# Reading a minibinder interface on a C-type lectin domain

A loop methionine, flanked by two phenylalanines on a neighbouring strand, is the most distinctive residue of this site, which also takes in an arginine-rich helix. The target is a C-type lectin domain-containing protein from Otophysi fish.

Target sequence: SSLSSLRVTTLLIVFLKVTDTHFKGSLLIFDQCSPAEIPLVLIKQNKTWREALRYCRKNHVDLVSVENETVQNWVEIIAKNASTDNVWVGLRHTCTMGFWFWVSGNSICYQNWAPGNGTGVEDCSKGERTGGVQTGSMKWISLLEYKNLNFICSTN

Starting 63-residue minibinder: MSKKKRKKIAEIITRLAEDFGLIPEPDEVKNYSDEEVIEEYTDKLYDKFKKYGKEEKFLKFVQ

Predicted complex (target, then binder):
Amino acid sequence: SSLSSLRVTTLLIVFLKVTDTHFKGSLLIFDQCSPAEIPLVLIKQNKTWREALRYCRKNHVDLVSVENETVQNWVEIIAKNASTDNVWVGLRHTCTMGFWFWVSGNSICYQNWAPGNGTGVEDCSKGERTGGVQTGSMKWISLLEYKNLNFICSTN
Amino acid sequence: MSKKKRKKIAEIITRLAEDFGLIPEPDEVKNYSDEEVIEEYTDKLYDKFKKYGKEEKFLKFVQ
Repeated sequence: SSLSSLRVTTLLIVFLKVTDTHFKGSLLIFDQCSPAEIPLVLIKQNKTWREALRYCRKNHVDLVSVENETVQNWVEIIAKNASTDNVWVGLRHTCTMGFWFWVSGNSICYQNWAPGNGTGVEDCSKGERTGGVQTGSMKWISLLEYKNLNFICSTN
Repeated sequence: MSKKKRKKIAEIITRLAEDFGLIPEPDEVKNYSDEEVIEEYTDKLYDKFKKYGKEEKFLKFVQ
């Protein structure tokens, strides 16, 4: 009984967005997404990038790695509550090797850089660069790691 | 290599190892010598940089 009420919503079987209302799910029809809890938390404390990294790894899972559009959409929802103009994410550039990476260890495939940012040619003269999300545009920007900002941890 | 170069390499390796989550607690390597940091983390970082195609650049850096 309750399983059939999940048909259009949390379909466990194989229907997804391809059916009628067709673009809503895969594998099993569900009448609603219980909004999967966003597996992110905004921390409204002002910390440097490294302090934020340590906080997330101690208290949650990690600084968020925005590896696809789904995660970006979640970031956009919660970053609206930030008290700083930018929020830290798990973007790190290494001046020694000259490239950007996610602290998760995965390559940057999905990109959402603001114009002029993330080009791979960073100004390293004032220190290492890290990445944040502008709360107005939701684009990614390169910042010096010592700025004190709110930040987003992944929880899962 | 010179002692000065080794110290610089160890500092950078420590930060990179932390970035990639290879040092679970900042205090874990507090008492490591520069040589110990390099020995412990060079191979682990090599594996991380291999995923980015940067392993040869990394090897040149640590030599």

Nothing here was measured in a lab: the structures and the calls on each mutation were all computed. Every mutant was built on and compared with the template, meaning the best design up to that point. Mutations always refer to the binder.

## 1. Phe20Glu

Phe20Glu was predicted to be severely damaging. In helix 1, the phenylalanine had rested against target Phe101 and Gly105, whereas glutamate reached only Phe101. Binder Glu18 also lost its salt bridges to target Arg50 and Arg54. A charge probably suited this aromatic surface poorly.

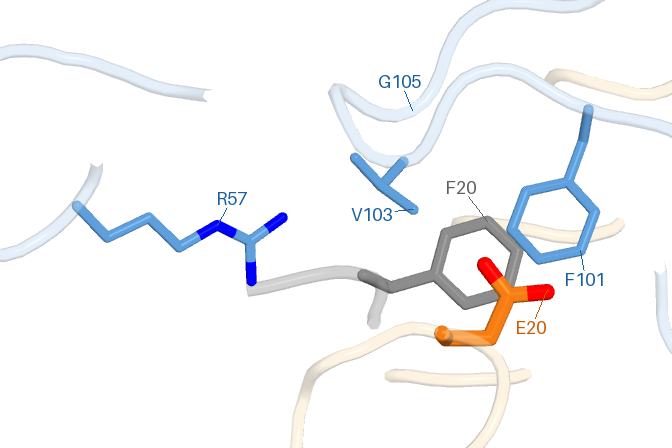
Phe20Glu near target Arg57, Phe101, Val103 and Gly105, with the old side chain gray, the new one orange and target residues blue. In every panel, a dashed line is a polar contact in that particular model; a bond that most other predictions lack is treated as absent in the text.

## 2. Lys54Phe

Lys54Phe ranked far worse. The helix 3 lysine had lain against target Phe99. The mutant could not be placed reliably on the target, so it is only a guess that the rigid ring was too bulky.

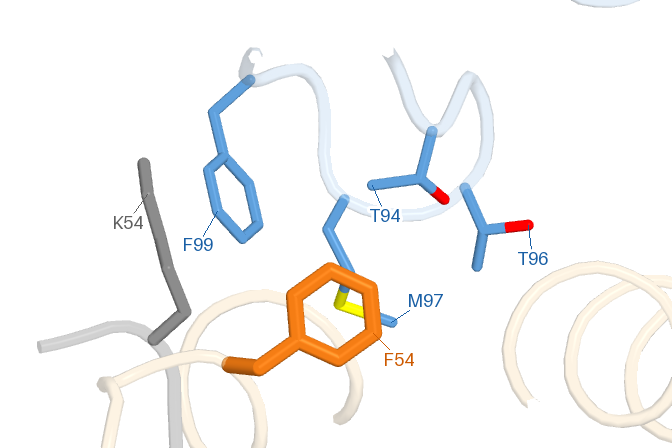
Lys54Phe laid onto the template's pose, with target Thr94, Thr96, Met97 and Phe99.

## 3. Phe20Ile

Phe20Ile was predicted to diminish binding. Isoleucine kept the contact with target Phe101 but, like glutamate, missed Gly105. Hydrophobicity alone seemed insufficient without the ring's reach and flat shape.

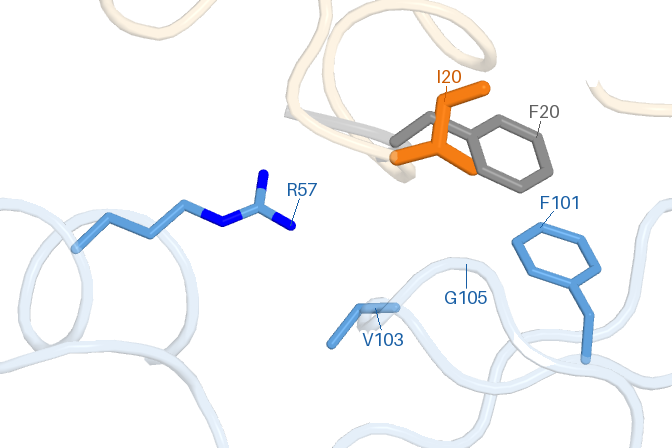
Phe20Ile with target Arg57, Phe101, Val103 and Gly105.

## 4. Lys54Leu

Lys54Leu was predicted to be tolerated. Leucine took over the packing against target Phe99, and binder Leu16 picked up target Thr94. This suggested that the lysine's hydrocarbon stem mattered more than its charge.

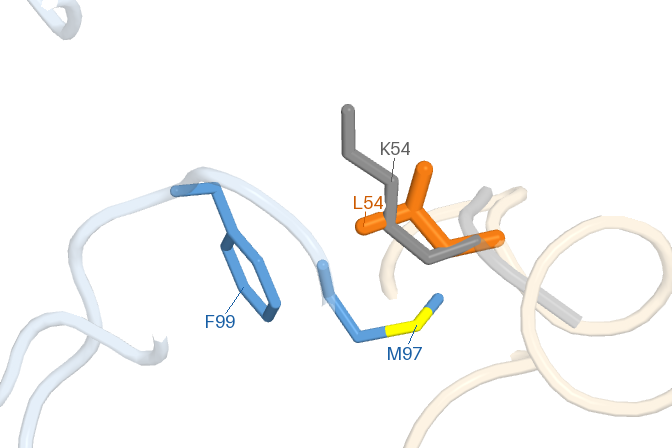
Lys54Leu with target Met97 and Phe99.

## 5. Glu18Ile and Tyr52Lys

Together, Glu18Ile and Tyr52Lys made the binder much less likely to bind, by the model. Isoleucine in helix 1 gave up the salt bridges to target Arg50 and Arg54, although binder Glu25 now paired with Arg54. In helix 2, lysine kept the tyrosine's contacts with target Phe99 and Phe101 and its hydrogen bonds to the Gly105 and Asn106 backbone, but lost Ser107. The lost charge pairing was a plausible cause, though either mutation could have contributed.

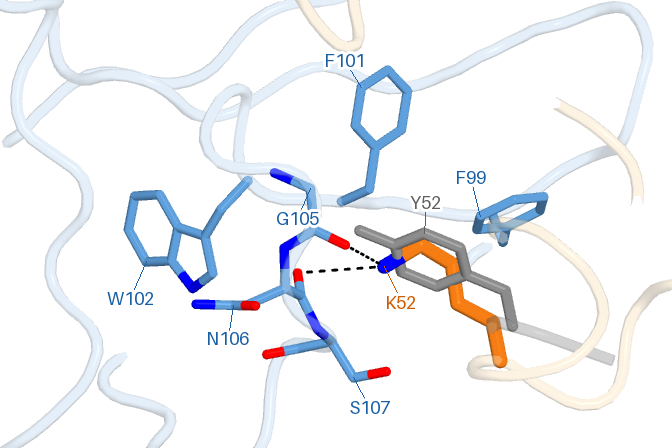
Tyr52Lys with target Phe99, Phe101, Trp102, Gly105, Asn106 and Ser107.

## 6. Glu18Ala

Glu18Ala was predicted to impair binding. The backbone hydrogen bond to target Arg57 survived, but the packing and salt bridges with Arg50 and Arg54 disappeared. With no second mutation involved, this was more direct evidence that the arginines favored an acidic partner here.

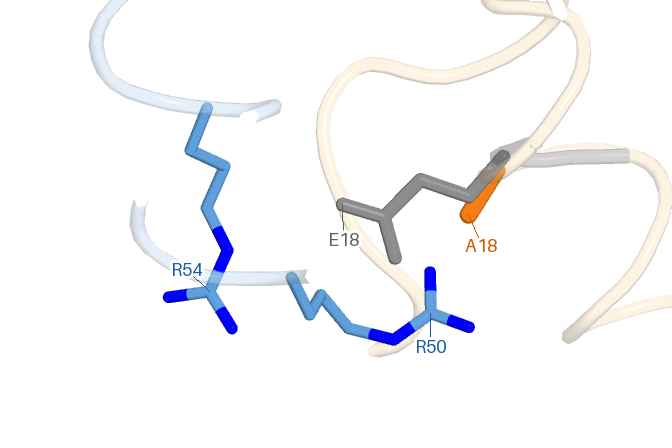
Glu18Ala with target Arg50 and Arg54.

## 7. Asp19Glu and Tyr52Phe

The pair Asp19Glu and Tyr52Phe ranked worse. The helix 1 aspartate had bridged target Arg50 and Arg92. The longer glutamate kept only the Arg92 bridge and traded contact with Phe101 for Leu53. Phenylalanine, lacking a hydroxyl, lost the hydrogen bonds to the target's Gly105 and Asn106 backbone. The two effects could not be separated.

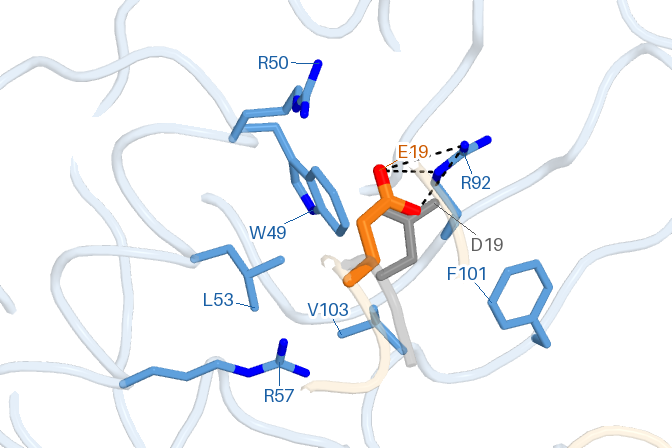
Asp19Glu with target Trp49, Arg50, Leu53, Arg57, Arg92, Phe101 and Val103.

## 8. Glu25Asp

Glu25Asp was predicted to be advantageous and became the template. Neither acid made a lasting target contact from this loop position, so the contacts did not explain the gain.

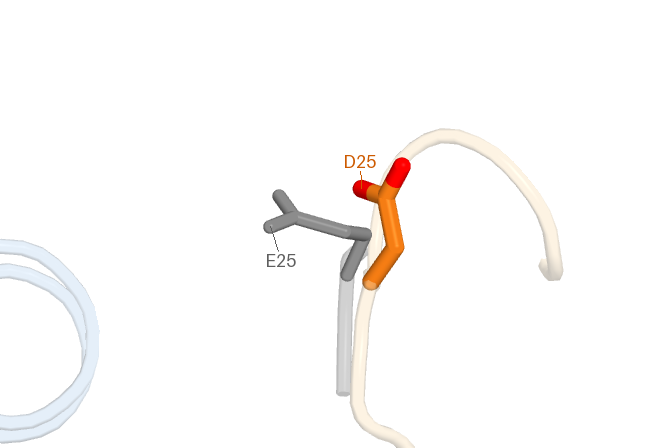
Glu25Asp, with no target residue close enough to be drawn.

## 9. Ile13Ser

Ile13Ser left predicted binding essentially unchanged and was not kept. This helix 1 position had no consistent contact with the target before or after, which fitted the neutral result.

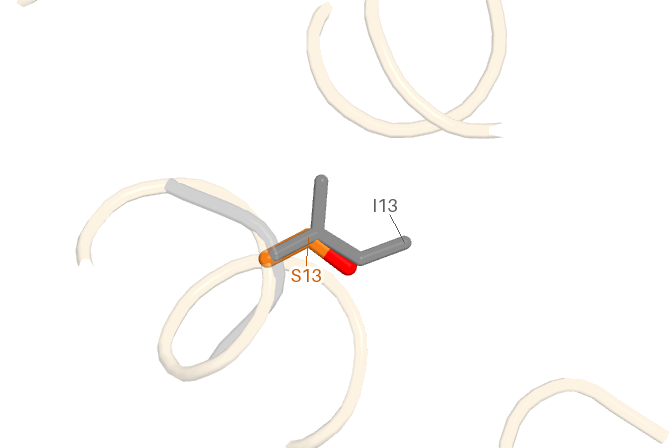
Ile13Ser, with no target residue near enough to show.

## 10. Asp19Ser and Phe49Met

Combining Asp19Ser with Phe49Met was predicted to diminish binding. Serine offered a hydrogen bond to target Arg50 in place of salt bridges to Arg50 and Arg92. Methionine in helix 2 still lay against target Met97 and Phe99, as phenylalanine had. The missing charge looked the likelier cause, but it was not tested alone.

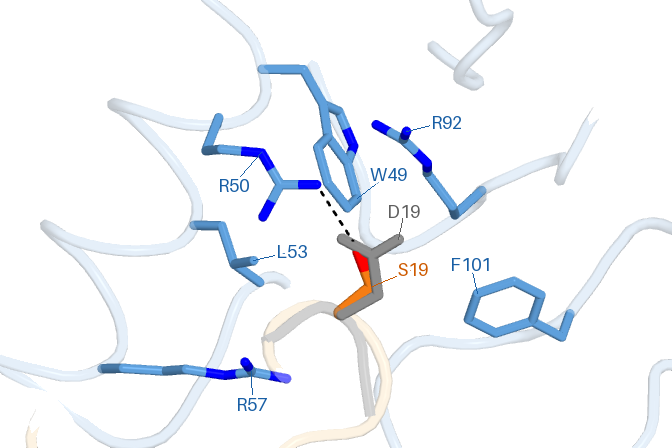
Asp19Ser with target Trp49, Arg50, Leu53, Arg57, Arg92 and Phe101.

## 11. Pro26Phe and Lys54Ile

With Pro26Phe and Lys54Ile, the binder was less likely to bind, by the model. The loop proline had sat against target Arg54, which phenylalanine only grazed. Isoleucine kept target Phe99 and added Met97. Removing the proline may have loosened the loop, or isoleucine's branching near the backbone may have fitted less well than leucine's shape.

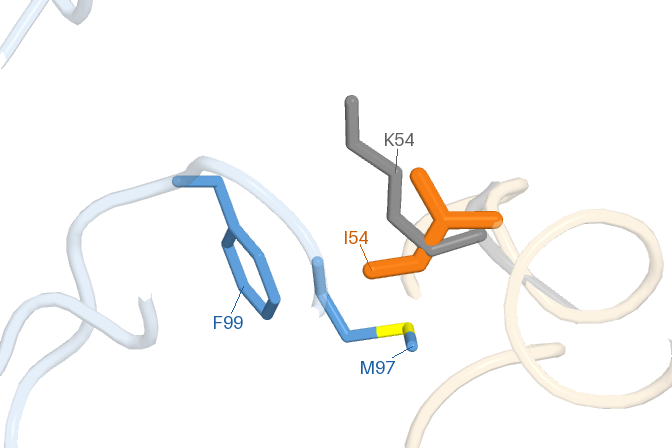
Lys54Ile with target Met97 and Phe99.

## 12. Phe20Val and Phe61Gln

Phe20Val plus Phe61Gln was predicted to impair binding severely. Valine held target Phe101 but lost Gly105, like the earlier replacements there. In helix 3, Phe61 had covered target Thr96, while glutamine merely brushed Thr96 and Met97. Binder Glu18 also let go of target Arg54. Both missing rings may have contributed.

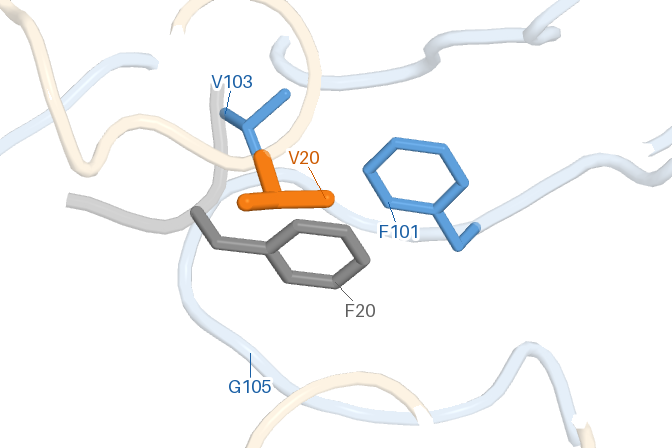
Phe20Val with target Phe101, Val103 and Gly105.

## 13. Lys54Ser

Lys54Ser ranked worse. Serine still touched target Phe99, but binder Ile12 lost target Thr96. A small polar side chain probably covered the ring less well than lysine or leucine did.

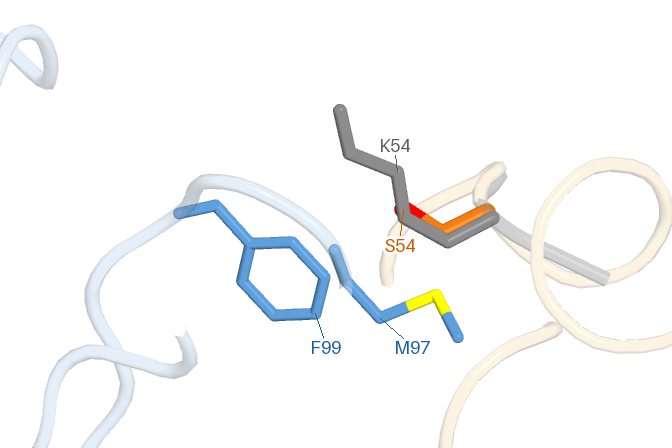
Lys54Ser with target Met97 and Phe99.

## 14. Ile12Glu

Ile12Glu was predicted to be tolerated, and the template stayed as it was. Glutamate preserved this helix 1 position's packing against target Thr96 and added a hydrogen bond to it, but came close to target Glu128. The new bond and the charge repulsion may have cancelled out.

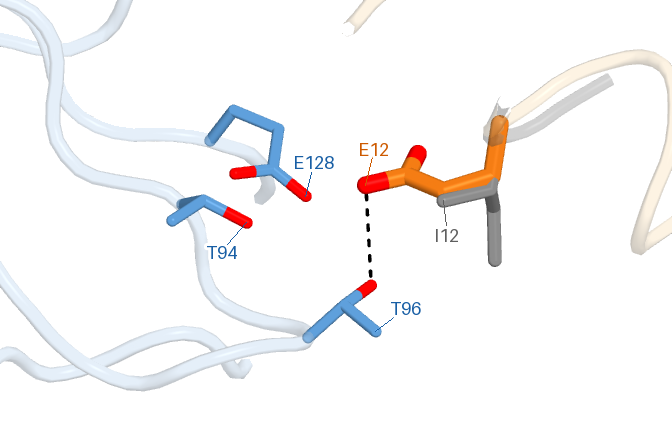
Ile12Glu with target Thr94, Thr96 and Glu128.

## 15. Tyr52Ile

Tyr52Ile was predicted to boost binding and joined Asp25 in the template. Isoleucine kept contact with target Asn106 and Ser107, while giving up Phe99, Phe101 and both hydrogen bonds to the target backbone. Other binder residues stepped in: Leu16 met target Phe101, Lys57 met Phe99, and Lys51 hydrogen-bonded to Asn106. The smaller side chain may have let them settle closer. The tyrosine's hydrogen bonds were evidently dispensable, which weakened them as an explanation for mutant 7.

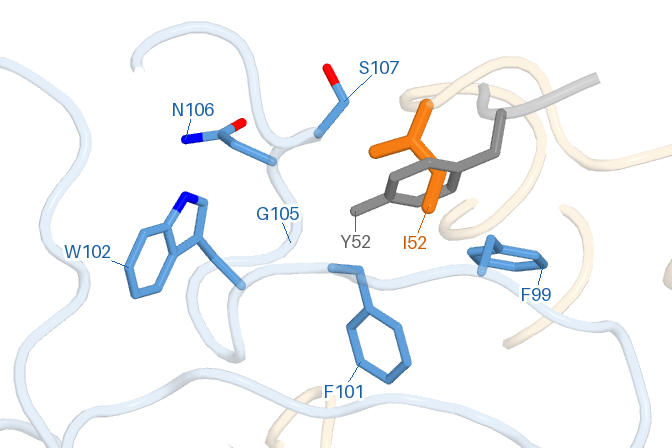
Tyr52Ile with target Phe99, Phe101, Trp102, Gly105, Asn106 and Ser107.

## 16. Glu18Asp and Phe49Leu

Glu18Asp with Phe49Leu was predicted to be highly damaging. The shorter acid kept its salt bridge to target Arg50 but lost Arg54 and the backbone hydrogen bond to Arg57. Leucine only skimmed target Met97 and Phe99, and the binder shifted on the target. Lost reach at either position could have been responsible.

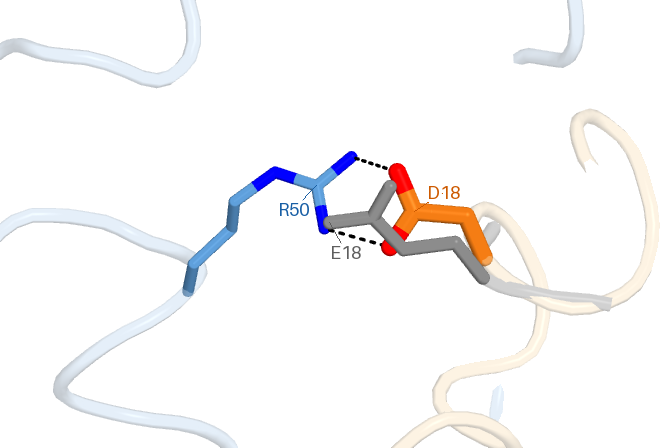
Glu18Asp beside target Arg50, with the old binder laid onto the new pose.

## 17. Leu16Trp and Pro24Ser

Leu16Trp and Pro24Ser together were predicted to improve binding, and both were kept. In helix 1, leucine had touched target Phe101. Tryptophan instead spread across Thr94, Thr96 and Met97 and hydrogen-bonded to Thr94, while binder Ile52 picked up Phe101. The loop serine just reached target Arg54, where proline had made no lasting contact. Some packing was lost, including binder Phe58 against target Met97. The indole, a broad ring with a hydrogen bond donor, was the more obvious explanation, but neither mutation was tried alone.

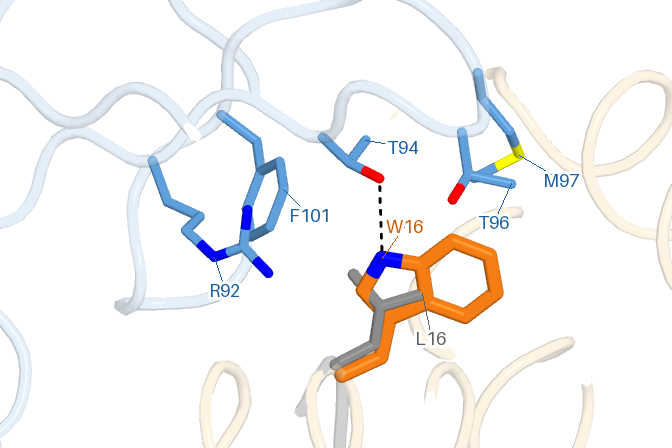
Leu16Trp with target Arg92, Thr94, Thr96, Met97 and Phe101.

## What this target wants from a binder

The best design overall carried Leu16Trp, Pro24Ser, Glu25Asp and Tyr52Ile. It ranked far better than the start, and its interface was predicted with confidence.

Final sequence: MSKKKRKKIAEIITRWAEDFGLISDPDEVKNYSDEEVIEEYTDKLYDKFKKIGKEEKFLKFVQ

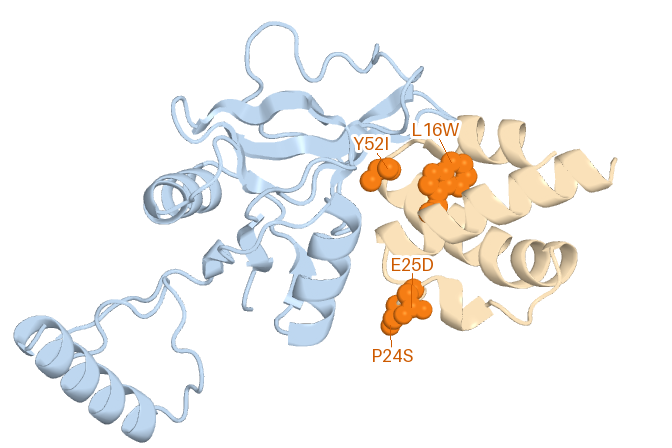
The final complex, with the target pale blue, the binder pale orange and side chains that differ from the start as orange spheres.

The predictions favored two acids facing the target's arginines: binder Glu18 for Arg50 and Arg54, and Asp19 for Arg50 and Arg92. Every mutant that changed the charge or length of either ranked lower, though only Glu18Ala was tested alone.

On the hydrophobic part of the site, they favored binder Phe20 against target Phe101 and Gly105. Evidence from paired mutations also supported Trp16 over target Thr94, Thr96 and Met97, Phe49 against Met97 and Phe99, and Phe61 against Thr96.

Larger side chains were not favored everywhere. Binder position 52 did better with isoleucine than tyrosine, and position 54 suited lysine or leucine beside target Phe99. Positions 12 and 13 each accepted a polar replacement, and Asp25 helped for reasons that stayed unclear.

By these predictions, the things to avoid are removing the acids at binder positions 18 and 19, replacing the ring at 20 with an aliphatic or acidic side chain, and putting a bulky ring or a small polar residue at 54.